Q: How can a small helical binder grip a site made of strands and loops, where greasy side chains lie among charges and polar backbone groups that are costly to strip of water? The target is peritrophic matrix protein 1-B, and the design is a 74-residue minibinder.

Target sequence: MKQTVFLILFVAFSHASPLIDYRLTLQPPKNCTSAGLLCETCSELVACVENNDHTFRKDHVQTCPSGQKCVKGGCSSDSDPFCDGVADLAFPCKKVGIFPDPFYCNKFVLCVDMGQSRLQAYSSRCEDGLGYNIETGVCDVKLSGGCKVDEFPVPLCGKAGDSGALEGKPMEYYTCEEYSSGKRVLYPVIDVCPNAETYENYKCVSK

Starting binder sequence: MSDKFTLAEAMIVFLALTRVEEYGFKLSKQQAERALELLDKLAADEDVDLNNPLIKFLKGRIDRIKKVIKENVQ

The predicted pose of the binder on its target:
């Protein structure tokens, strides 16, 4: 009689769900459907005003101050599970300039020197209906109604460590990072090469 | 409407300034003339939106920025 011993190797595969770009989980900038105050994004309060032809325009009211988010028609420090993640991610200014917003196609970040080598980030909104154009450095993209994939100034993140030069601005680059607060999302961190170097092949190089 | 200083014009001026100050480039004559024209437009506009941080930054520094631009033309 032959004794056959079957060794069953159970390989436990750790099925980590793919990380997705945070921008794909966010609501696009909201449009007006009635008159009144509207949280267009997690940081921008607008007033919806009806025109004579019964369309609406957005009149900018306020960018929410640091530590606040736009919810229910106003800026508040109250917790909001949708906006809290976006509000917690500060833009790390390393150089004076204008940079793409990591989350919204109709926003940009202004980095200004406040003196004493302190850079201050100002989250800023494009004029109504316009998106930030990374190639020209101004808000001249006509938006179709929200932030479609091709309207983002920074490519969508596929996986952590994805990186590349920003289009039209070879001294600026993005690196895709995992959000550390337990969400399973990626977002682009914007950075600048030193000394007028350009970003190529995952590093800054001299020309 | 053509009299009002716009956000797009503010961004053009700021980009010219940063190319000089942050990257050490010289501006072409055309770039410098455009930026100086826009700074004159900003200086003349008494009703600019000072709640906009970029416009506020530029409005408070017009003479300094004009000097930087003039000194850094190709």
């Amino acid at each position: 009689m032959k004794q056959t011993v079957f060794l069953i190797l159970f390989v436990a595969f750790s099925h980590a769900s793919p990380l997705i770009d945070y921008r794909l989980t966010l609501q696009p900038p909201k449009n007006c459907t009635s008159a009144g105050l509207l949280c267009e994004t997690c940081s921008e309060l607008v007033a919806c005003v009806e025109n004579n032809d019964h369309t609406f325009r957005k009149d900018h009211v306020q960018t929410c101050p640091s530590g606040q988010k736009c919810v229910k028609g106003g800026c508040s420090s109250d917790s909001d599970p949708f906006c809290d993640g976006v509000a917690d991610l500060a833009f790390p200014c390393k150089k004076v300039g204008i940079f793409p917003d990591p989350f919204y196609c109709n926003k940009f970040v202004l980095c200004v020197d406040m003196g004493q080598s302190r850079l201050q980030a100002y989250s800023s909104r494009c004029e109504d209906g316009l998106g930030y154009n990374i190639e020209t450095g101004v808000c001249d993209v006509k938006l179709s109604g929200g932030c479609k994939v091709d309207e983002f100034p920074v490519p969508l993140c596929g996986k952590a460590g994805d990186s590349g030069a920003l289009e039209g601005k070879p001294m600026e680059y993005y690196t895709c990072e995992e959000y550390s607060s337990g969400k399973r999302v990626l977002y682009p961190v914007i950075d600048v090469c030193p000394n007028a170097e350009t970003y190529e092949n995952y590093k800054c190089v001299s020309k | 409407m053509s009299d009002k200083f716009t956000l797009a014009e503010a961004m053009i001026v700021f980009l010219a300034l940063t190319r000089v100050e942050e990257y050490g480039f010289k501006l072409s004559k055309q770039q410098a003339e455009r930026a100086l024209e826009l700074l004159d437009k900003l200086a003349a506009d008494e009703d600019v939106d000072l709640n906009n941080p970029l416009i506020k930054f530029l409005k408070g520094r017009i003479d300094r920025i004009k000097k930087v631009i003039k000194e850094n033309v190709q």

A: In general, it has to match the shape of the nonpolar surface and supply partners for any polar groups it covers. All structures and binding outcomes here are computed rather than measured.

Q: The first step is p.Tyr23Arg, in the binder's first helix. Is it an upgrade over the starting design for binding?

A: No, it's predicted to be a large downgrade. Tyr23 rests against the target's Lys95 and Met171, whereas the arginine variant cannot be placed reliably on the target. Losing a flat ring and bringing a positive charge near a lysine may both hurt in this design, but that is an inference. Tyr23 stays.

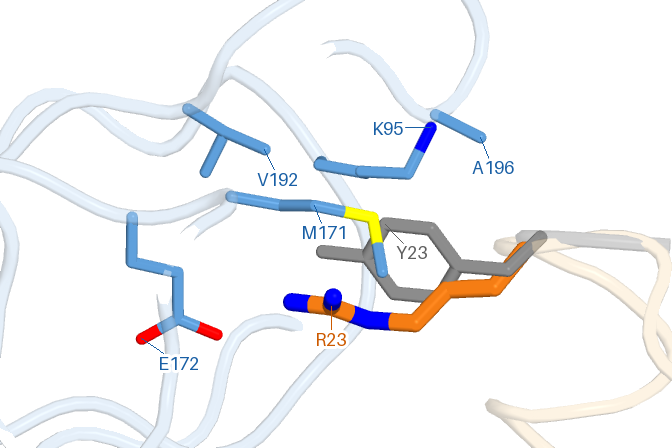
Close-up of p.Tyr23Arg laid onto the earlier design's pose, with the old side chain gray, the new one orange and target residues, including Lys95, Met171 and Glu172, blue. Throughout, dashed lines are the polar contacts of just the one model drawn; the description keeps to bonds found in a majority of the models.

Q: What's the verdict on p.Phe14Thr, in the same helix?

A: Unfavourable, with far weaker predicted binding. Phe14 covers a nonpolar patch formed by the target's Val96, Gly97, Ile98 and Leu110. With threonine, the binder's position becomes uncertain. A short, partly polar side chain probably cannot span that patch, and the phenylalanine is retained.

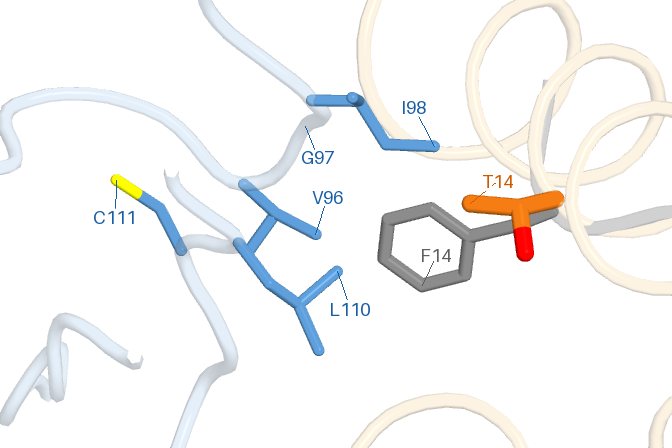
The p.Phe14Thr substitution laid onto the earlier design's pose, with target residues Val96, Gly97, Ile98 and Leu110.

Q: Following p.Tyr23Gln, how does the binder compare with the starting design?

A: It is predicted to bind far worse, so the substitution is dropped. No dependable arrangement emerges to show what replaces tyrosine's contacts with the target's Lys95 and Met171. Glutamine is uncharged, which suggests that charge repulsion alone doesn't explain the arginine result, and that the starting design relies on the ring.

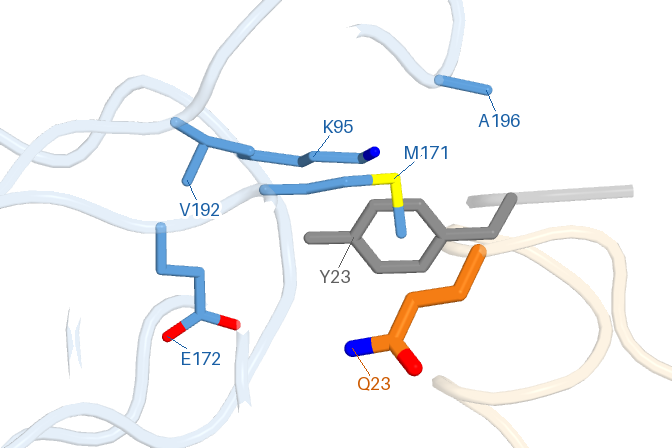
Close-up of p.Tyr23Gln with target residues Lys95, Met171 and Glu172.

Q: Is p.Ile12Trp, also in the first helix, an upgrade?

A: No, it's a predicted downgrade, and Ile12 stays. Both side chains only graze the target's Val138, so the extra bulk adds little. Further along the helix, the backbone hydrogen bond between the binder's Glu22 and the target's Lys95 disappears. The large ring may shift how the helix sits, though its own contacts don't explain the loss.

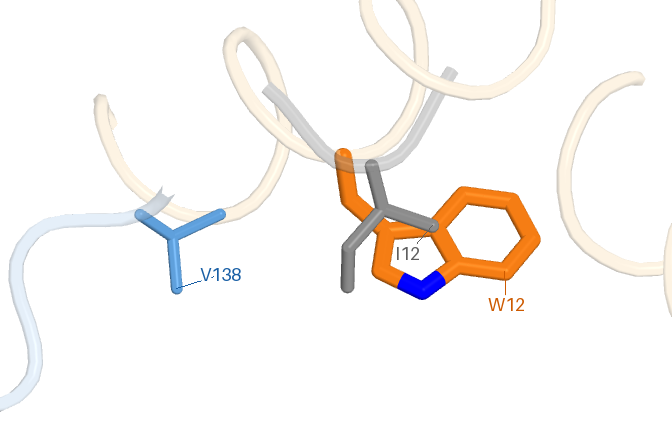
Close-up of p.Ile12Trp with target residue Val138.

Q: What's the verdict on p.Glu22Ile?

A: Unfavourable: computed binding is much weaker. Glu22, in the first helix, lies against the target's loop residues Lys95 and Val96, making a salt bridge and a backbone hydrogen bond with the lysine. The isoleucine variant has no trustworthy placement. Its side chain cannot pair with a positive charge, which plausibly contributes. The starting design remains the best design so far.

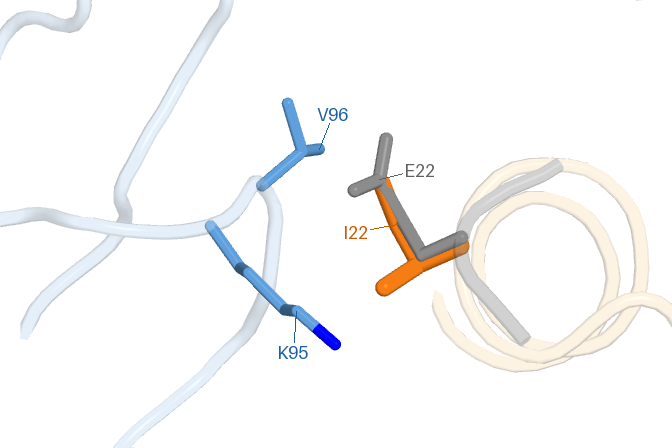
The p.Glu22Ile substitution with target residues Lys95 and Val96.

Q: Following p.Thr18Val, one helical turn away, how does the binder compare?

A: It is predicted to bind better, and Val18 is carried forward. Threonine contacts the target's Val96, while valine reaches Gly97 as well. The two are close in shape, but valine has a methyl group in place of the hydroxyl, which probably suits this nonpolar stretch better.

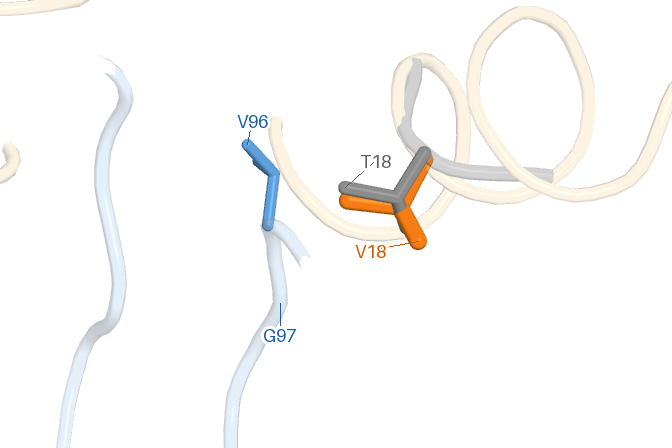
Close-up of p.Thr18Val with target residues Val96 and Gly97.

Q: Is p.Leu15Asn an upgrade over the best design so far?

A: Yes, it's a predicted upgrade, so Asn15 joins Val18. In the middle of the first helix, leucine leans on the target's Ile98 and Gly137. Asparagine exchanges that packing for a hydrogen bond to the backbone of Gly137. Glycine has no side chain to shield its backbone, so a polar partner may serve better here than a greasy one.

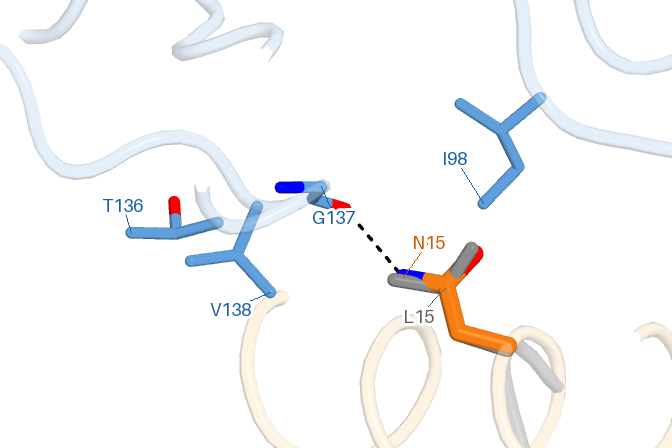
The p.Leu15Asn substitution with target residues Ile98, Thr136, Gly137 and Val138.

Q: What's the verdict on p.Tyr23Arg when it is made in this updated design?

A: Neutral. Predicted binding is about the same, and Tyr23 is kept. Here tyrosine contacts the target's Lys95, Met171 and Ala196. Arginine instead lies along Met171 and Val192, hydrogen bonds to the backbone of Val96 and forms a salt bridge with Glu172.

Losses elsewhere seem to offset those gains: the binder's Val18 leaves the target's Val96, and the binder's Glu22 loses its hydrogen bond and salt bridge to Lys95. Still, the same substitution is very damaging in the starting design, so its effect depends on the surrounding sequence. Val18 and Asn15 may steady the interface enough to accommodate it, though their shares can't be separated.

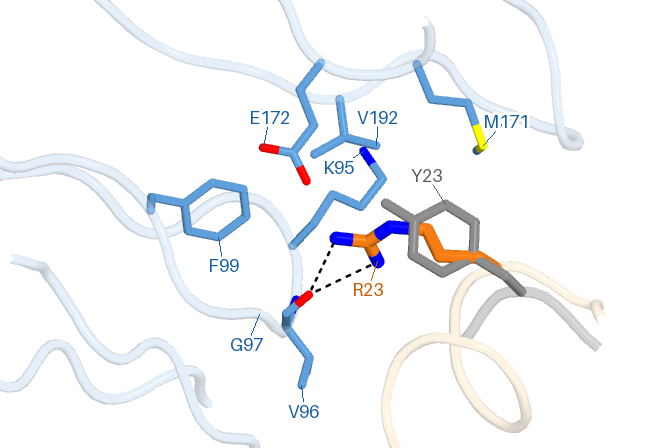
Close-up of p.Tyr23Arg with target residues Lys95, Val96, Met171, Glu172 and Val192.

Q: Following p.Ala8Asn, early in the first helix, how does the binder compare with the best design so far?

A: It is expected to bind better, and Asn8 is kept alongside Asn15 and Val18. Alanine scarcely reaches the target's Val138. Asparagine settles against Cys139 and hydrogen bonds to its backbone, apparently using a polar group on that strand which a methyl cannot engage. The binder's Phe57, in the third helix, also gains contact with the target's Met114, so the benefit may not be wholly local.

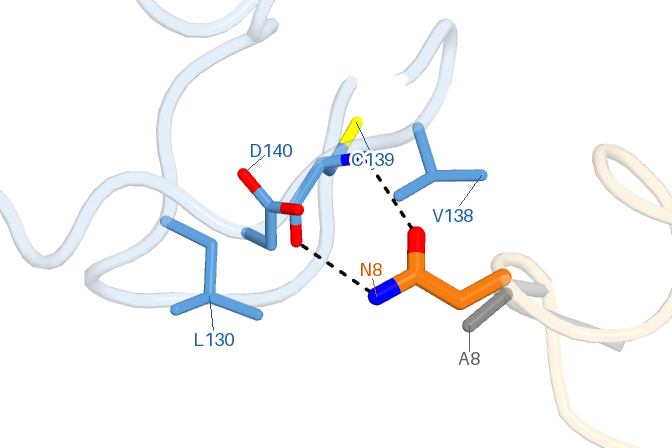
The p.Ala8Asn substitution with target residues Leu130, Val138, Cys139 and Asp140.

Q: Is the next step, p.Ile12Thr, an upgrade?

A: No, it's a sideways move in predicted binding, and Ile12 remains. Threonine, like isoleucine, just brushes the target's Val138. This position appears to sit at the rim of the interface, where a smaller, more polar residue is tolerated although bulky tryptophan carries a cost.

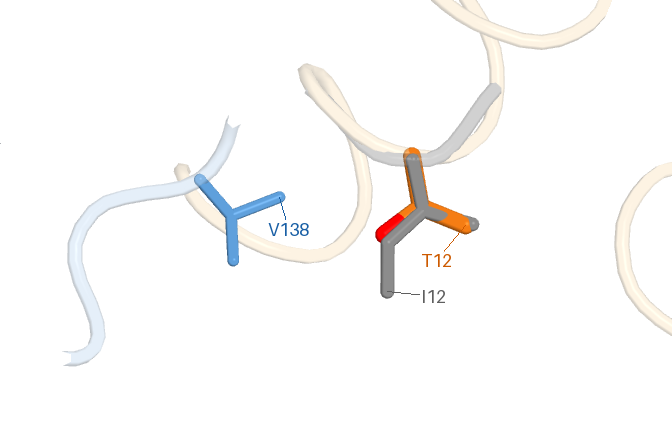
Close-up of p.Ile12Thr with target residue Val138.

Q: What's the verdict on p.Tyr23Phe?

A: Neutral, with computed binding essentially unchanged. Phenylalanine preserves the contacts with the target's Lys95, Met171 and Ala196 and adds Val192. Since it lacks only tyrosine's hydroxyl, the ring seems to do most of the work. With no clear gain, the design keeps Tyr23.

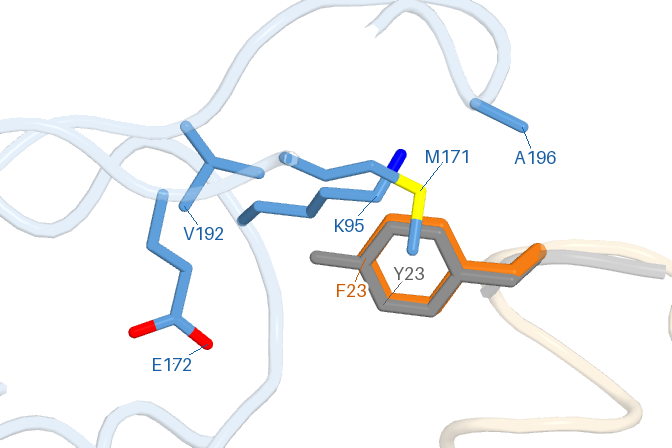
The p.Tyr23Phe substitution with target residues Lys95, Met171, Val192 and Ala196.

Q: Following p.Pro53Met, in the third helix, how does the binder compare?

A: It is predicted to bind comparably, so Pro53 stays. Proline sits against the target's Leu110 and Tyr122. The longer, flexible methionine keeps Tyr122 but meets Met114 in place of Leu110, which looks like an even trade of nonpolar contact.

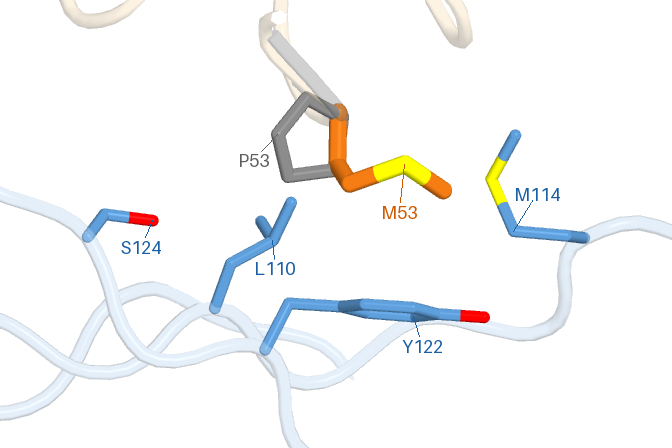
Close-up of p.Pro53Met with target residues Leu110, Met114 and Tyr122.

Q: Is p.Asn15Glu an upgrade over the best design so far?

A: No, the prediction is a sideways move, and Asn15 is retained. Glutamate gives up the hydrogen bond to the target's Gly137 backbone, but touches Ile98 and forms a salt bridge with Lys169. The binder's Asn8 and Ile12 also close in on the target's Val138. One polar interaction seems to stand in for another: both asparagine and glutamate find a partner that leucine cannot use.

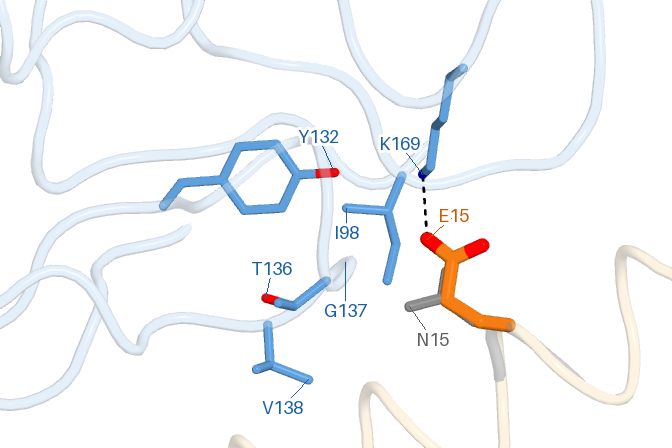
The p.Asn15Glu substitution with target residues Ile98, Gly137, Val138 and Lys169.

Q: What's the verdict on p.Tyr23Trp?

A: Unfavourable, with weaker modelled binding, so Tyr23 stays. Tryptophan keeps the target's Met171 and reaches Val192, but loses Lys95 and Ala196. The binder's Phe14 and Val18 both come away from the target's Val96, and its Glu22 loses the backbone hydrogen bond to Lys95. A new contact between the binder's Asn8 and the target's Val138 evidently doesn't compensate. The larger ring probably displaces the helix, without the polar interactions that arginine can offer in return.

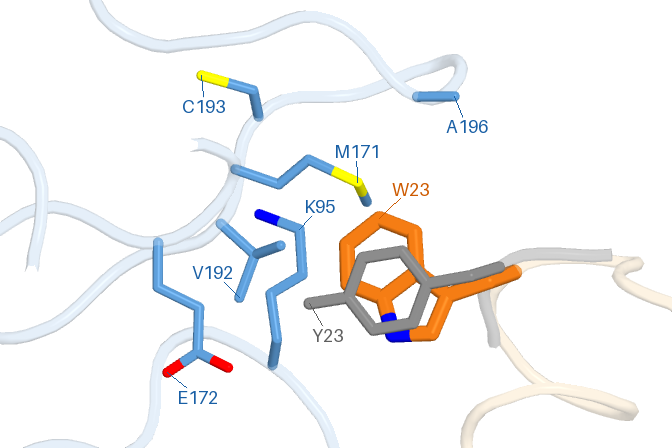
Close-up of p.Tyr23Trp with target residues Lys95, Met171, Val192 and Ala196.

Q: Following p.Phe25Leu, in the loop after the first helix, how does the binder compare?

A: It is expected to bind about as well, and Phe25 is left in place. Phenylalanine touches the target's Met171, while leucine makes no lasting contact with the target. That suggests this loop contact contributes little.

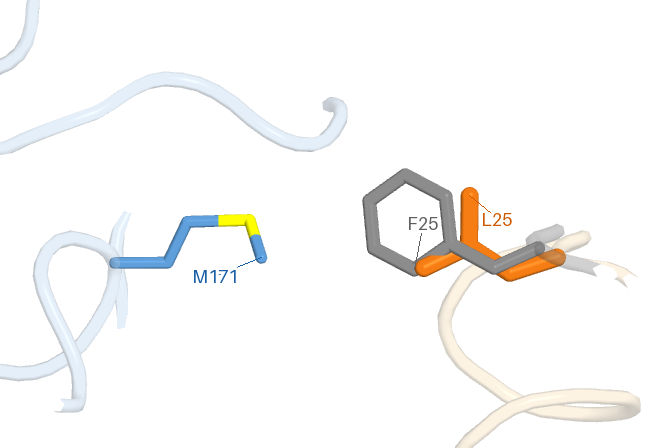
The p.Phe25Leu substitution with target residue Met171.

Q: Which design comes out best overall?

A: The one carrying p.Ala8Asn/p.Leu15Asn/p.Thr18Val. It is predicted to bind far better than the starting design, and its interface is modelled with confidence.

Final binder sequence: MSDKFTLNEAMIVFNALVRVEEYGFKLSKQQAERALELLDKLAADEDVDLNNPLIKFLKGRIDRIKKVIKENVQ

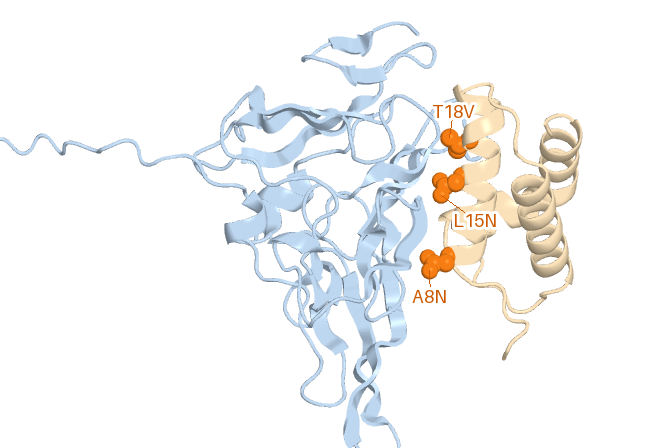
The whole final complex, with the target pale blue, the binder pale orange and the side chains that differ from the start as orange spheres.

Q: What does this target want from a binder?

A: The predictions favour a helix with a nonpolar face bordered by well-placed polar groups. The binder's Phe14 spreads a large ring over the target's Val96, Gly97, Ile98, Leu110 and Val112, and its Val18 adds a compact nonpolar contact nearby. The binder's Met11 lies among the target's Ile98, Phe108, Tyr132, Val138 and Cys139, with further packing from its own Leu7, Leu54 and Phe57, though no step tests those positions.

Beside that face, the predictions favour asparagine at binder positions 8 and 15, hydrogen bonding to the target's backbone at Cys139 and Gly137 respectively. Glutamate does about as well at 15. Toward the end of the helix, they favour glutamate at 22 next to the target's Lys95, and tyrosine or phenylalanine at 23 against Lys95 and Met171. Binder positions 12, 25 and 53 tolerate threonine, leucine and methionine respectively, without benefit.

The changes to avoid, as far as these predictions go, are shrinking Phe14 to threonine, replacing Glu22 with isoleucine, putting tryptophan at 12 or 23, and putting glutamine at 23. Arginine at 23 is risky, since its predicted effect ranges from very harmful to neutral depending on the rest of the helix.